Client: A serine between a glutamate and a methionine marks the site on my target, a bacterial acyl carrier protein.

The target is MNELDEQLKDFLIEKSSEILKINEEEVEWEADLDEYGFESMKINKLCLDLNKAFGIEIRPAIFLEYTSLSEFGDYLKKTFYQKVESVLLT

My starting minibinder is DVNVDELSPEELAEYRRQVVISRLQQIIDVAENLIARLPESYEQQQFLVIYLPKLKYYLRLLIENKATDEDNRAIEELIKKVQRAVKKVAEQQ

Predicted structure:
């Protein structure tokens, strides 16, 4: 796992823990988001936070395709690599 | 950009309503597309055909501002069922 992978994982875990109001160690990297508390309001908040942080435009429907933080992280790296890298590695 | 902690209860309820309306519209669009693309023999296509009128019913309740707290809970459960069906389609392709 390279530095970008590690930083993105830490970032998504931190954001998820803040939204769910749970400890970071309780966030499940590989579990489906809808299985541990991500309902419509929290999915919306996650999208807003990620859009603001990375300067991107994702909508809640993206989580129909990428149902875990790990899958979504892979999507971010593949689709928005430069923006993700510039925010997390600068 | 909306800080939900600064909203009155009435403003928060309205914001939540609009968030769920938007999410249902997106999910309905996905479901309609999959129903049109998938063979009728696919189990997941058959599930989506059953779910679609329920999604549209709840969307109408939300648009008309008639959804109760019980309706809001049922909406989130229905979304979970649709998400599982969509995911199983993605896993089979």
């Amino acid at each position: 796992m390279n530095e970008l992978d590690e930083q993105l994982k830490d970032f998504l875990i931190e954001k998820s823990s803040e939204i769910l109001k749970i400890n970071e160690e309780e966030v499940e990297w590989e579990a489906d988001l809808d299985e541990y508390g991500f309902e419509s309001m929290k999915i919306n908040k996650l999208c807003l936070d990620l859009n603001k942080a990375f300067g991107i435009e994702i909508r809640p429907a993206i989580f129909l395709e990428y149902t875990s933080l790990s899958e979504f992280g892979d999507y971010l790296k593949k689709t928005f690599y430069q923006k993700v890298e510039s925010v997390l590695l600068t | 950009d909306v800080n939900v902690d600064e909203l009155s209860p009435e403003e928060l309820a309205e914001y939540r309503r609009q968030v769920v309306i938007s999410r249902l519209q997106q999910i309905i669009d996905v479901a309609e597309n999959l129903i049109a693309r998938l063979p009728e023999s696919y189990e997941q296509q058959q599930f989506l055909v059953i779910y679609l009128p329920k999604l549209k019913y709840y969307l109408r309740l939300l648009i008309e501002n008639k959804a109760t707290d019980e309706d809001n809970r049922a909406i989130e459960e229905l979304i979970k069922k649709v998400q599982r069906a969509v995911k199983k389609v993605a896993e089979q392709q």

How do they meet?

Consultant: The binder's first and third helices lie across the target's Ser40, Met41 and Leu64, with charged residues nearby. All structures here are computed, and every verdict on binding reflects a model's assessment of the interface, not a measurement. Each step modifies the baseline, the best design so far.

Client: What does Y15F/S22E/V86I do?

Consultant: The calculation disfavors it. Binder Phe15 still touches target Met41 but lacks the hydroxyl that bonded to Asn44. Binder Glu22 gains a salt bridge to target Arg59, while Ile86 only grazes Leu64, as valine did. The new charge pair apparently cannot carry the set.

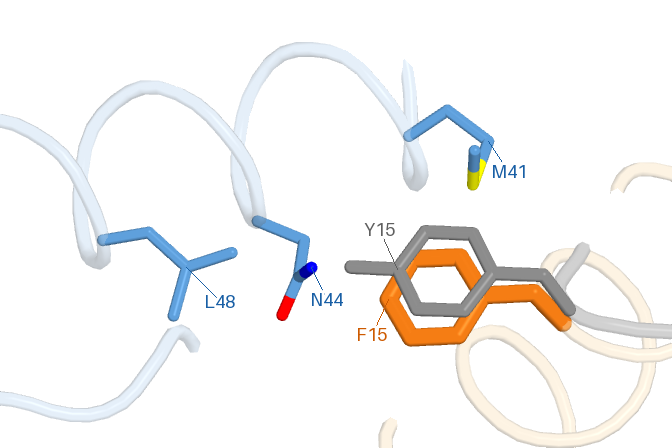
Y15F near Met41, Asn44 and Leu48, with the old side chain gray, the new orange and target residues blue. The close-ups each come from a single predicted structure, whose polar contacts are dashed; only those that persist from model to model count as bonds in the text.

Client: And F47K/I79R?

Consultant: It is strongly disfavored. Binder position 79, on the third helix, goes from brushing target Ser40 to brushing Asp34, and binder Glu76 loses its packing and backbone hydrogen bond with Ser40. Position 47 stays off the interface, though replacing an aromatic ring with a charge could unsettle the binder's fold.

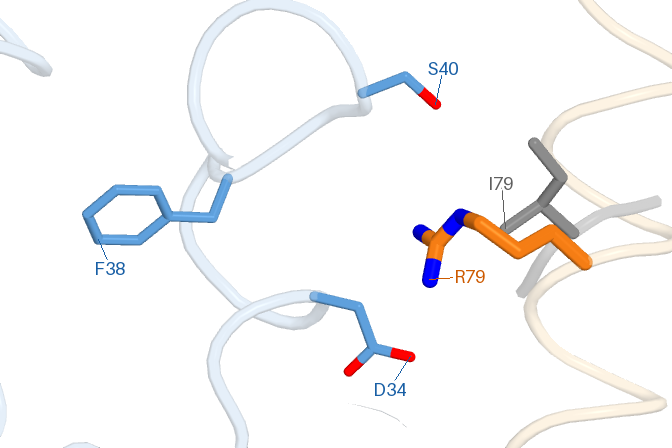
I79R near target Asp34, Phe38 and Ser40.

Client: How about R23F/I79R/A85V?

Consultant: The calculation favors it, making it the baseline. On the first helix, binder Phe23 trades arginine's hydrogen bond to target Ser40 for packing against Ser40, Ile43 and Pro60, a largely nonpolar patch suited to a ring. Binder Arg79 now forms a salt bridge with Asp34 and a hydrogen bond with Ser40. Val85 makes no lasting contact, and binder Tyr15 loses its bond to Asn44. Phe23 and Arg79 plausibly help, but neither is isolated.

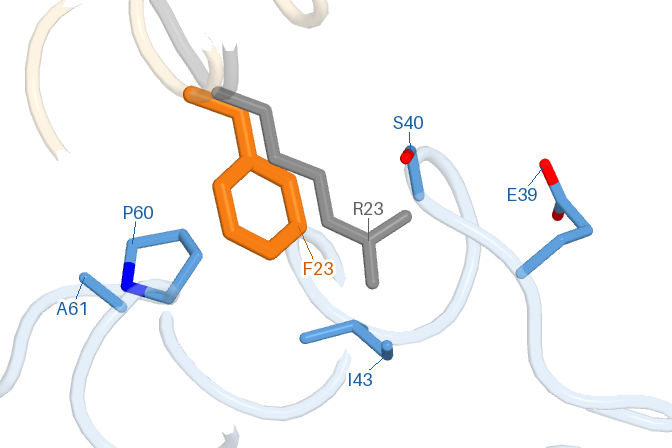
R23F near target Glu39, Ser40, Ile43, Pro60 and Ala61.

Client: What follows from F23Y/A31V/R79I?

Consultant: This set is disfavored. Binder Tyr23 keeps target Ser40 and Pro60 but loses Ile43, perhaps because its hydroxyl suits that patch poorly. Ile79 cannot make arginine's polar bonds, and binder Gln83 loses its hydrogen bond to target Asp34. Position 31 remains outside the interface.

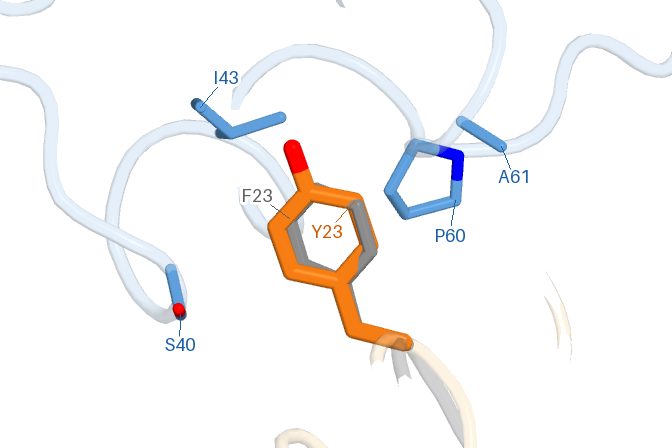
F23Y near target Ser40, Ile43, Pro60 and Ala61.

Client: Does R60K/Q93N matter?

Consultant: The calculation is essentially indifferent, so the baseline stays. Both mutations are conservative, and neither binder position, in the second helix or at the chain's end, engages the target before or after.

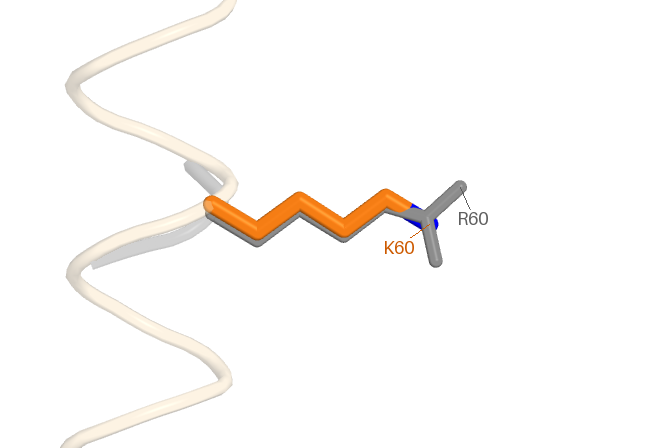
R60K, with no target residue close enough to draw.

Client: What about Q26E/R79I?

Consultant: The pair is disfavored. Binder Glu26 gains a salt bridge to target Arg59 but gives up glutamine's hydrogen bond to the Ala61 backbone. Ile79 again forfeits the bonds to Asp34 and Ser40. Although binder Arg84 picks up Asp34, the new charge pairs seem insufficient compensation.

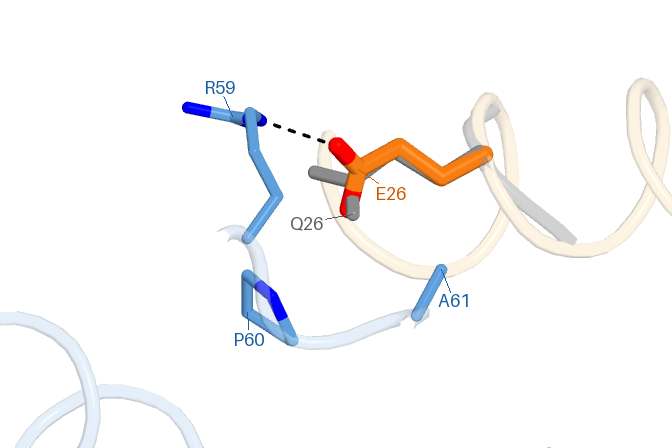
Q26E near target Arg59, Pro60 and Ala61.

Client: How does R16L/F23N fare?

Consultant: It is heavily disfavored, and the model cannot place the binder reliably. In the baseline, binder Arg16 pairs with target Glu39 and rests against Met41. Leucine has no charge to offer, and the small, polar Asn23 would probably cover Ile43 and Pro60 poorly.

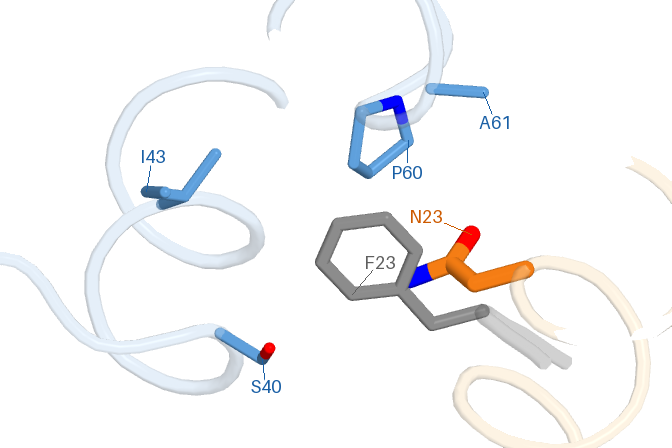
F23N near target Ser40, Ile43, Pro60 and Ala61.

Client: And Y15L/K87N?

Consultant: The calculation disfavors it by a wide margin. Binder Leu15 still meets target Met41, though with a smaller side chain. Binder Asn87 stays against Thr67 but loses lysine's hydrogen bond there and its salt bridge to Glu71, presumably lacking the reach and charge. Binder Gln83 also switches from Asp34 to the Phe63 backbone.

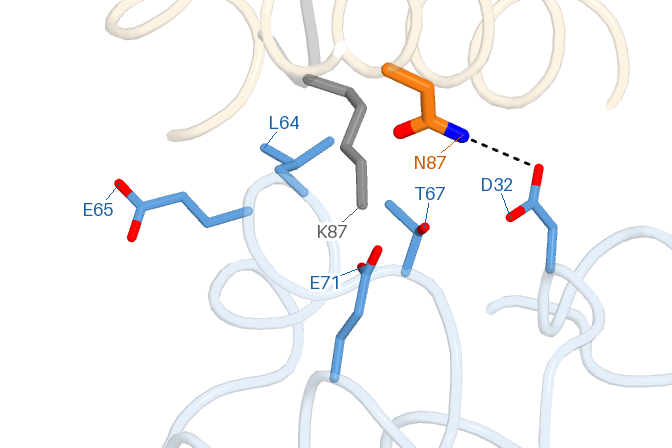
K87N near target Asp32, Leu64, Glu65, Thr67 and Glu71.

Client: What happens with D29A/F47K/L55V?

Consultant: It comes out disfavored. None of these binder positions holds the target before or after, and binder Tyr15 even regains its bond to target Asn44, so contacts do not explain the result. F47K now appears in two disfavored sets, which makes it suspect without proving anything.

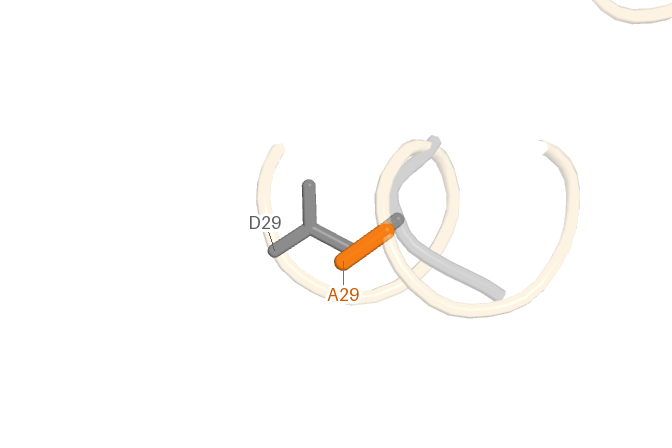
D29A, with no target residue within drawing range.

Client: How is R16Q/V19L/R79G judged?

Consultant: It is sharply disfavored, with no dependable binding arrangement. The binder loses the arginines that paired with target Glu39 and Asp34. Leucine may also crowd the spot where binder Val19 meets Met41 and Asn44, and glycine tends to weaken helices. Any of these could contribute.

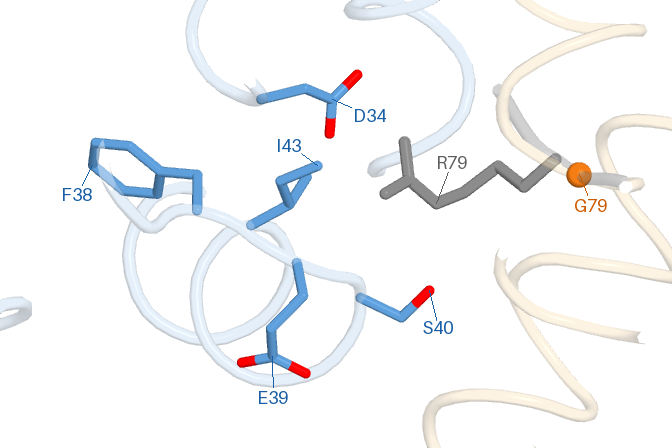
R79G, overlaid on the baseline's pose, near target Asp34, Phe38, Glu39, Ser40 and Ile43.

Client: What about L55V/N72Y?

Consultant: This pair is favored by the calculation and becomes the baseline. Neither binder position, on the second and third helices respectively, has a stable target contact before or after, and binder Ile27 actually slips off target Leu64. An effect on helix packing is conceivable, but the contacts offer no explanation.

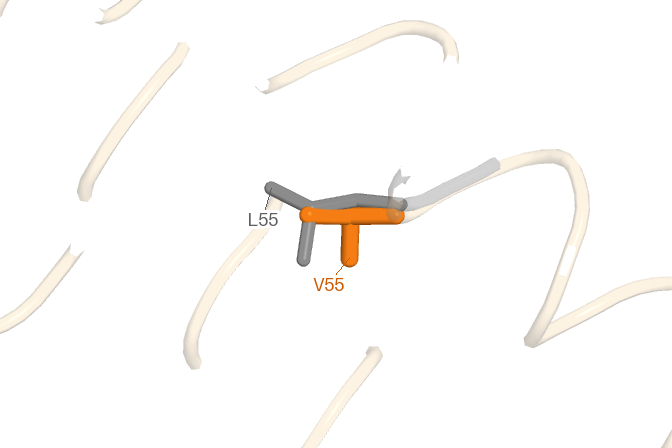
L55V, with no target residue near enough to show.

Client: And R16F/Q83W/K87T?

Consultant: The calculation strongly disfavors it and finds no convincing placement. Previously, binder Arg16 lay against target Met41, Gln83 bonded to Asp34 while touching Leu64 and Thr67, and Lys87 bonded to Thr67 and Glu71. Tryptophan may be too bulky for glutamine's place, and threonine cannot form a salt bridge.

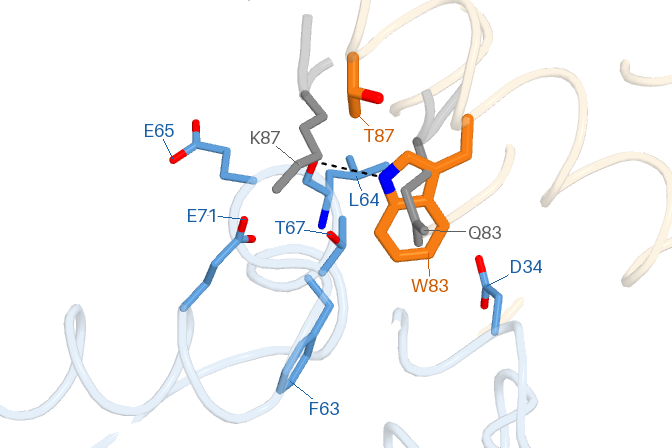
Q83W and K87T near target Asp34, Phe63, Leu64, Glu65, Thr67 and Glu71.

Client: Where does D5Y/E76Q/K87R land?

Consultant: It is heavily disfavored. Binder Arg87 preserves lysine's contacts and adds a bond to the target's Glu65 backbone. However, Tyr5, in the binder's opening loop, loses the salt bridge to target Lys21. Binder Gln76 removes a like-charge pairing with Glu39 but loses packing and the backbone bond at Ser40, keeping only a side-chain bond there. Those losses may outweigh the relief.

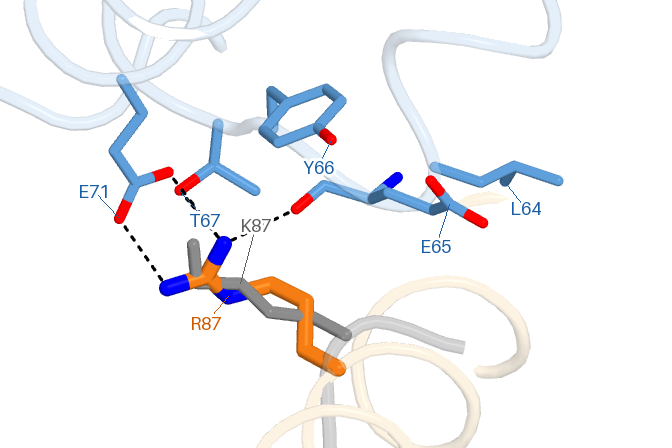
K87R near target Leu64, Glu65, Tyr66, Thr67 and Glu71.

Client: What does V2I/V86E/K87E do?

Consultant: The calculation comes down firmly against it, a large drop. Binder Glu87 loses the bonds to target Thr67 and Glu71 and sits near Asp32, where repulsion is likely. Binder Glu86 largely abandons valine's packing on the nonpolar Leu64, and Val30 loses Leu64 too. Ile2 gives up only a glancing touch on target Lys45.

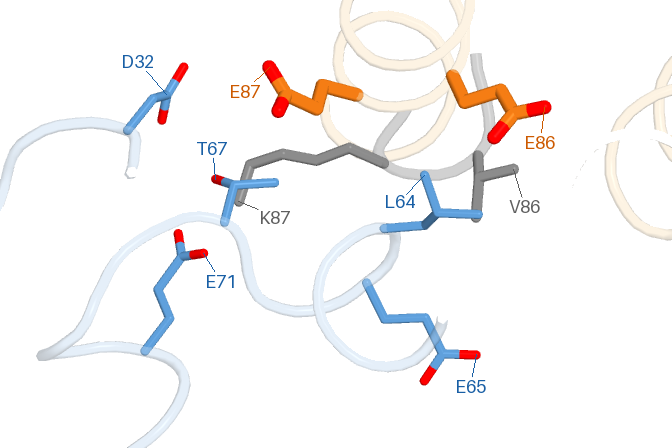
K87E and V86E near target Asp32, Leu64, Glu65, Thr67 and Glu71.

Client: How about D1E/R79S?

Consultant: It is strongly disfavored. Binder Ser79 loses the bonds to target Asp34 and Ser40 and merely skims Leu64, while binder Phe23 and Gln83 let go of Ile43 and Asp34 respectively. Binder Glu1 only brushes target Leu48, and Asp5 loses Lys21. Removing the arginine is the likelier cause, consistent with its other replacements.

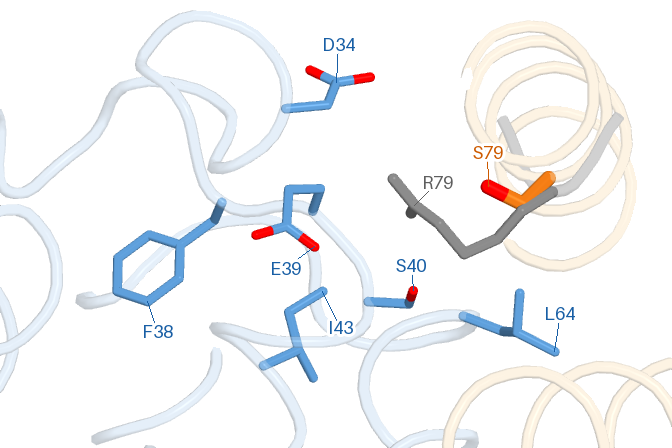
R79S near target Asp34, Phe38, Glu39, Ser40, Ile43 and Leu64.

Client: And D1M/V2D/V19Y?

Consultant: This is disfavored severely, leaving no trustworthy model of the complex. The binder's first two residues had little contact to lose, whereas Val19 sat against target Met41 and Asn44. Tyrosine may overfill that space, as leucine might have, though neither mutation appears alone.

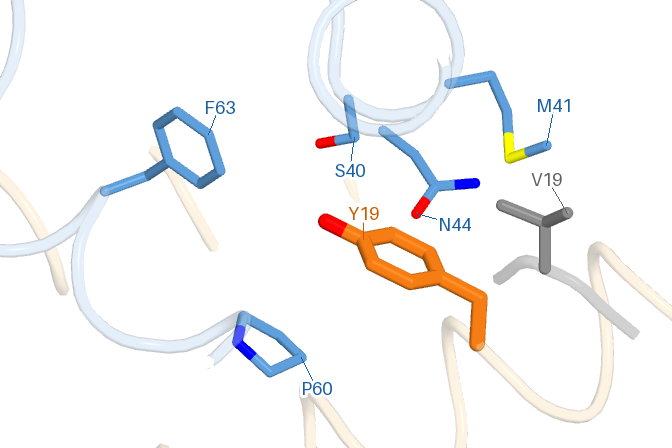
V19Y near target Ser40, Met41, Asn44, Pro60 and Phe63.

Client: What about Q26R/K80R/A90H?

Consultant: The calculation disfavors it greatly. Binder Arg26 gains a salt bridge to target Glu65 but loses the Ala61 backbone bond and the packing on Arg59. Binder Arg80 and His90 retain their predecessors' contacts with Asp34 and Glu65 respectively. Elsewhere, binder Gln83 loses Asp34 and Val86 loses Leu64, suggesting that the larger side chains shift the fit.

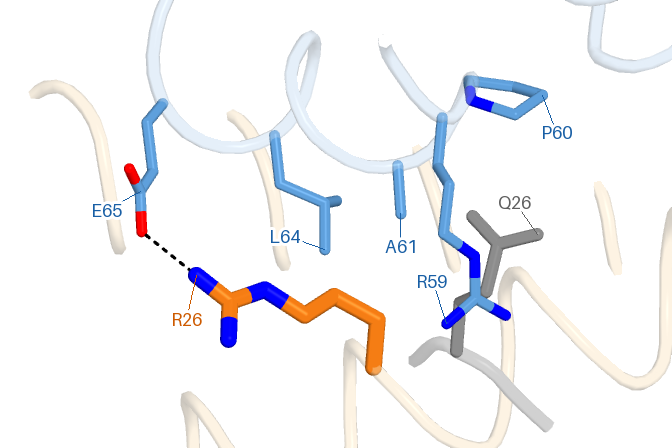
Q26R near target Arg59, Pro60, Ala61, Leu64 and Glu65.

Client: Which design is best overall?

Consultant: The one carrying R23F/L55V/N72Y/I79R/A85V. The calculation favors it far above the start and predicts its interface with confidence.

Its sequence is DVNVDELSPEELAEYRRQVVISFLQQIIDVAENLIARLPESYEQQQFLVIYLPKVKYYLRLLIENKATDEDYRAIEELRKKVQRVVKKVAEQQ

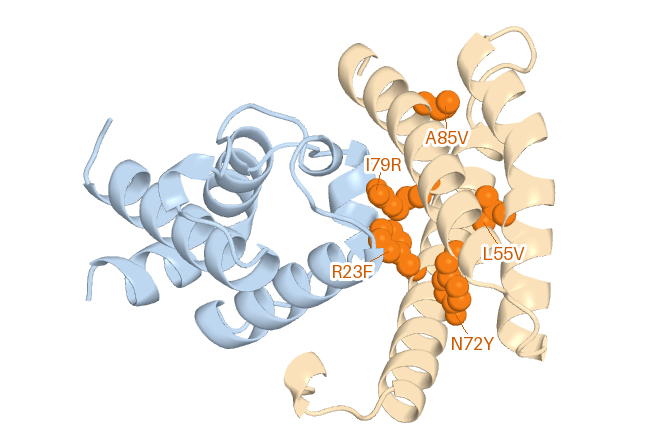
The final complex, with the target pale blue, the binder pale orange and side chains differing from the start as orange spheres.

Client: So what does this target want from a binder?

Consultant: On the binder's first helix, the predictions favor Tyr15, Arg16 and a compact Val19 around target Met41, a nonpolar ring at 23 over Ile43 and Pro60, and a neutral Gln26 bonding to the Ala61 backbone. Binder Val30 and Val86 give target Leu64 nonpolar company.

On the third helix, they favor long polar side chains: Glu76 at target Ser40, Arg79 linking Ser40 with Asp34, Gln83 also bonding to Asp34, and a positive residue such as Lys87 reaching Thr67 and Glu71. In the opening loop, binder Asp5 pairs with target Lys21.

Since mutations come in groups, these preferences are inferences. The predictions argue against enlarging binder position 19, replacing Phe23 or Arg79, putting acids at 86 and 87, or charging position 47. They also disfavor trading established hydrogen bonds for new salt bridges, and every set that breaks binder Gln83's bond to target Asp34 is disfavored.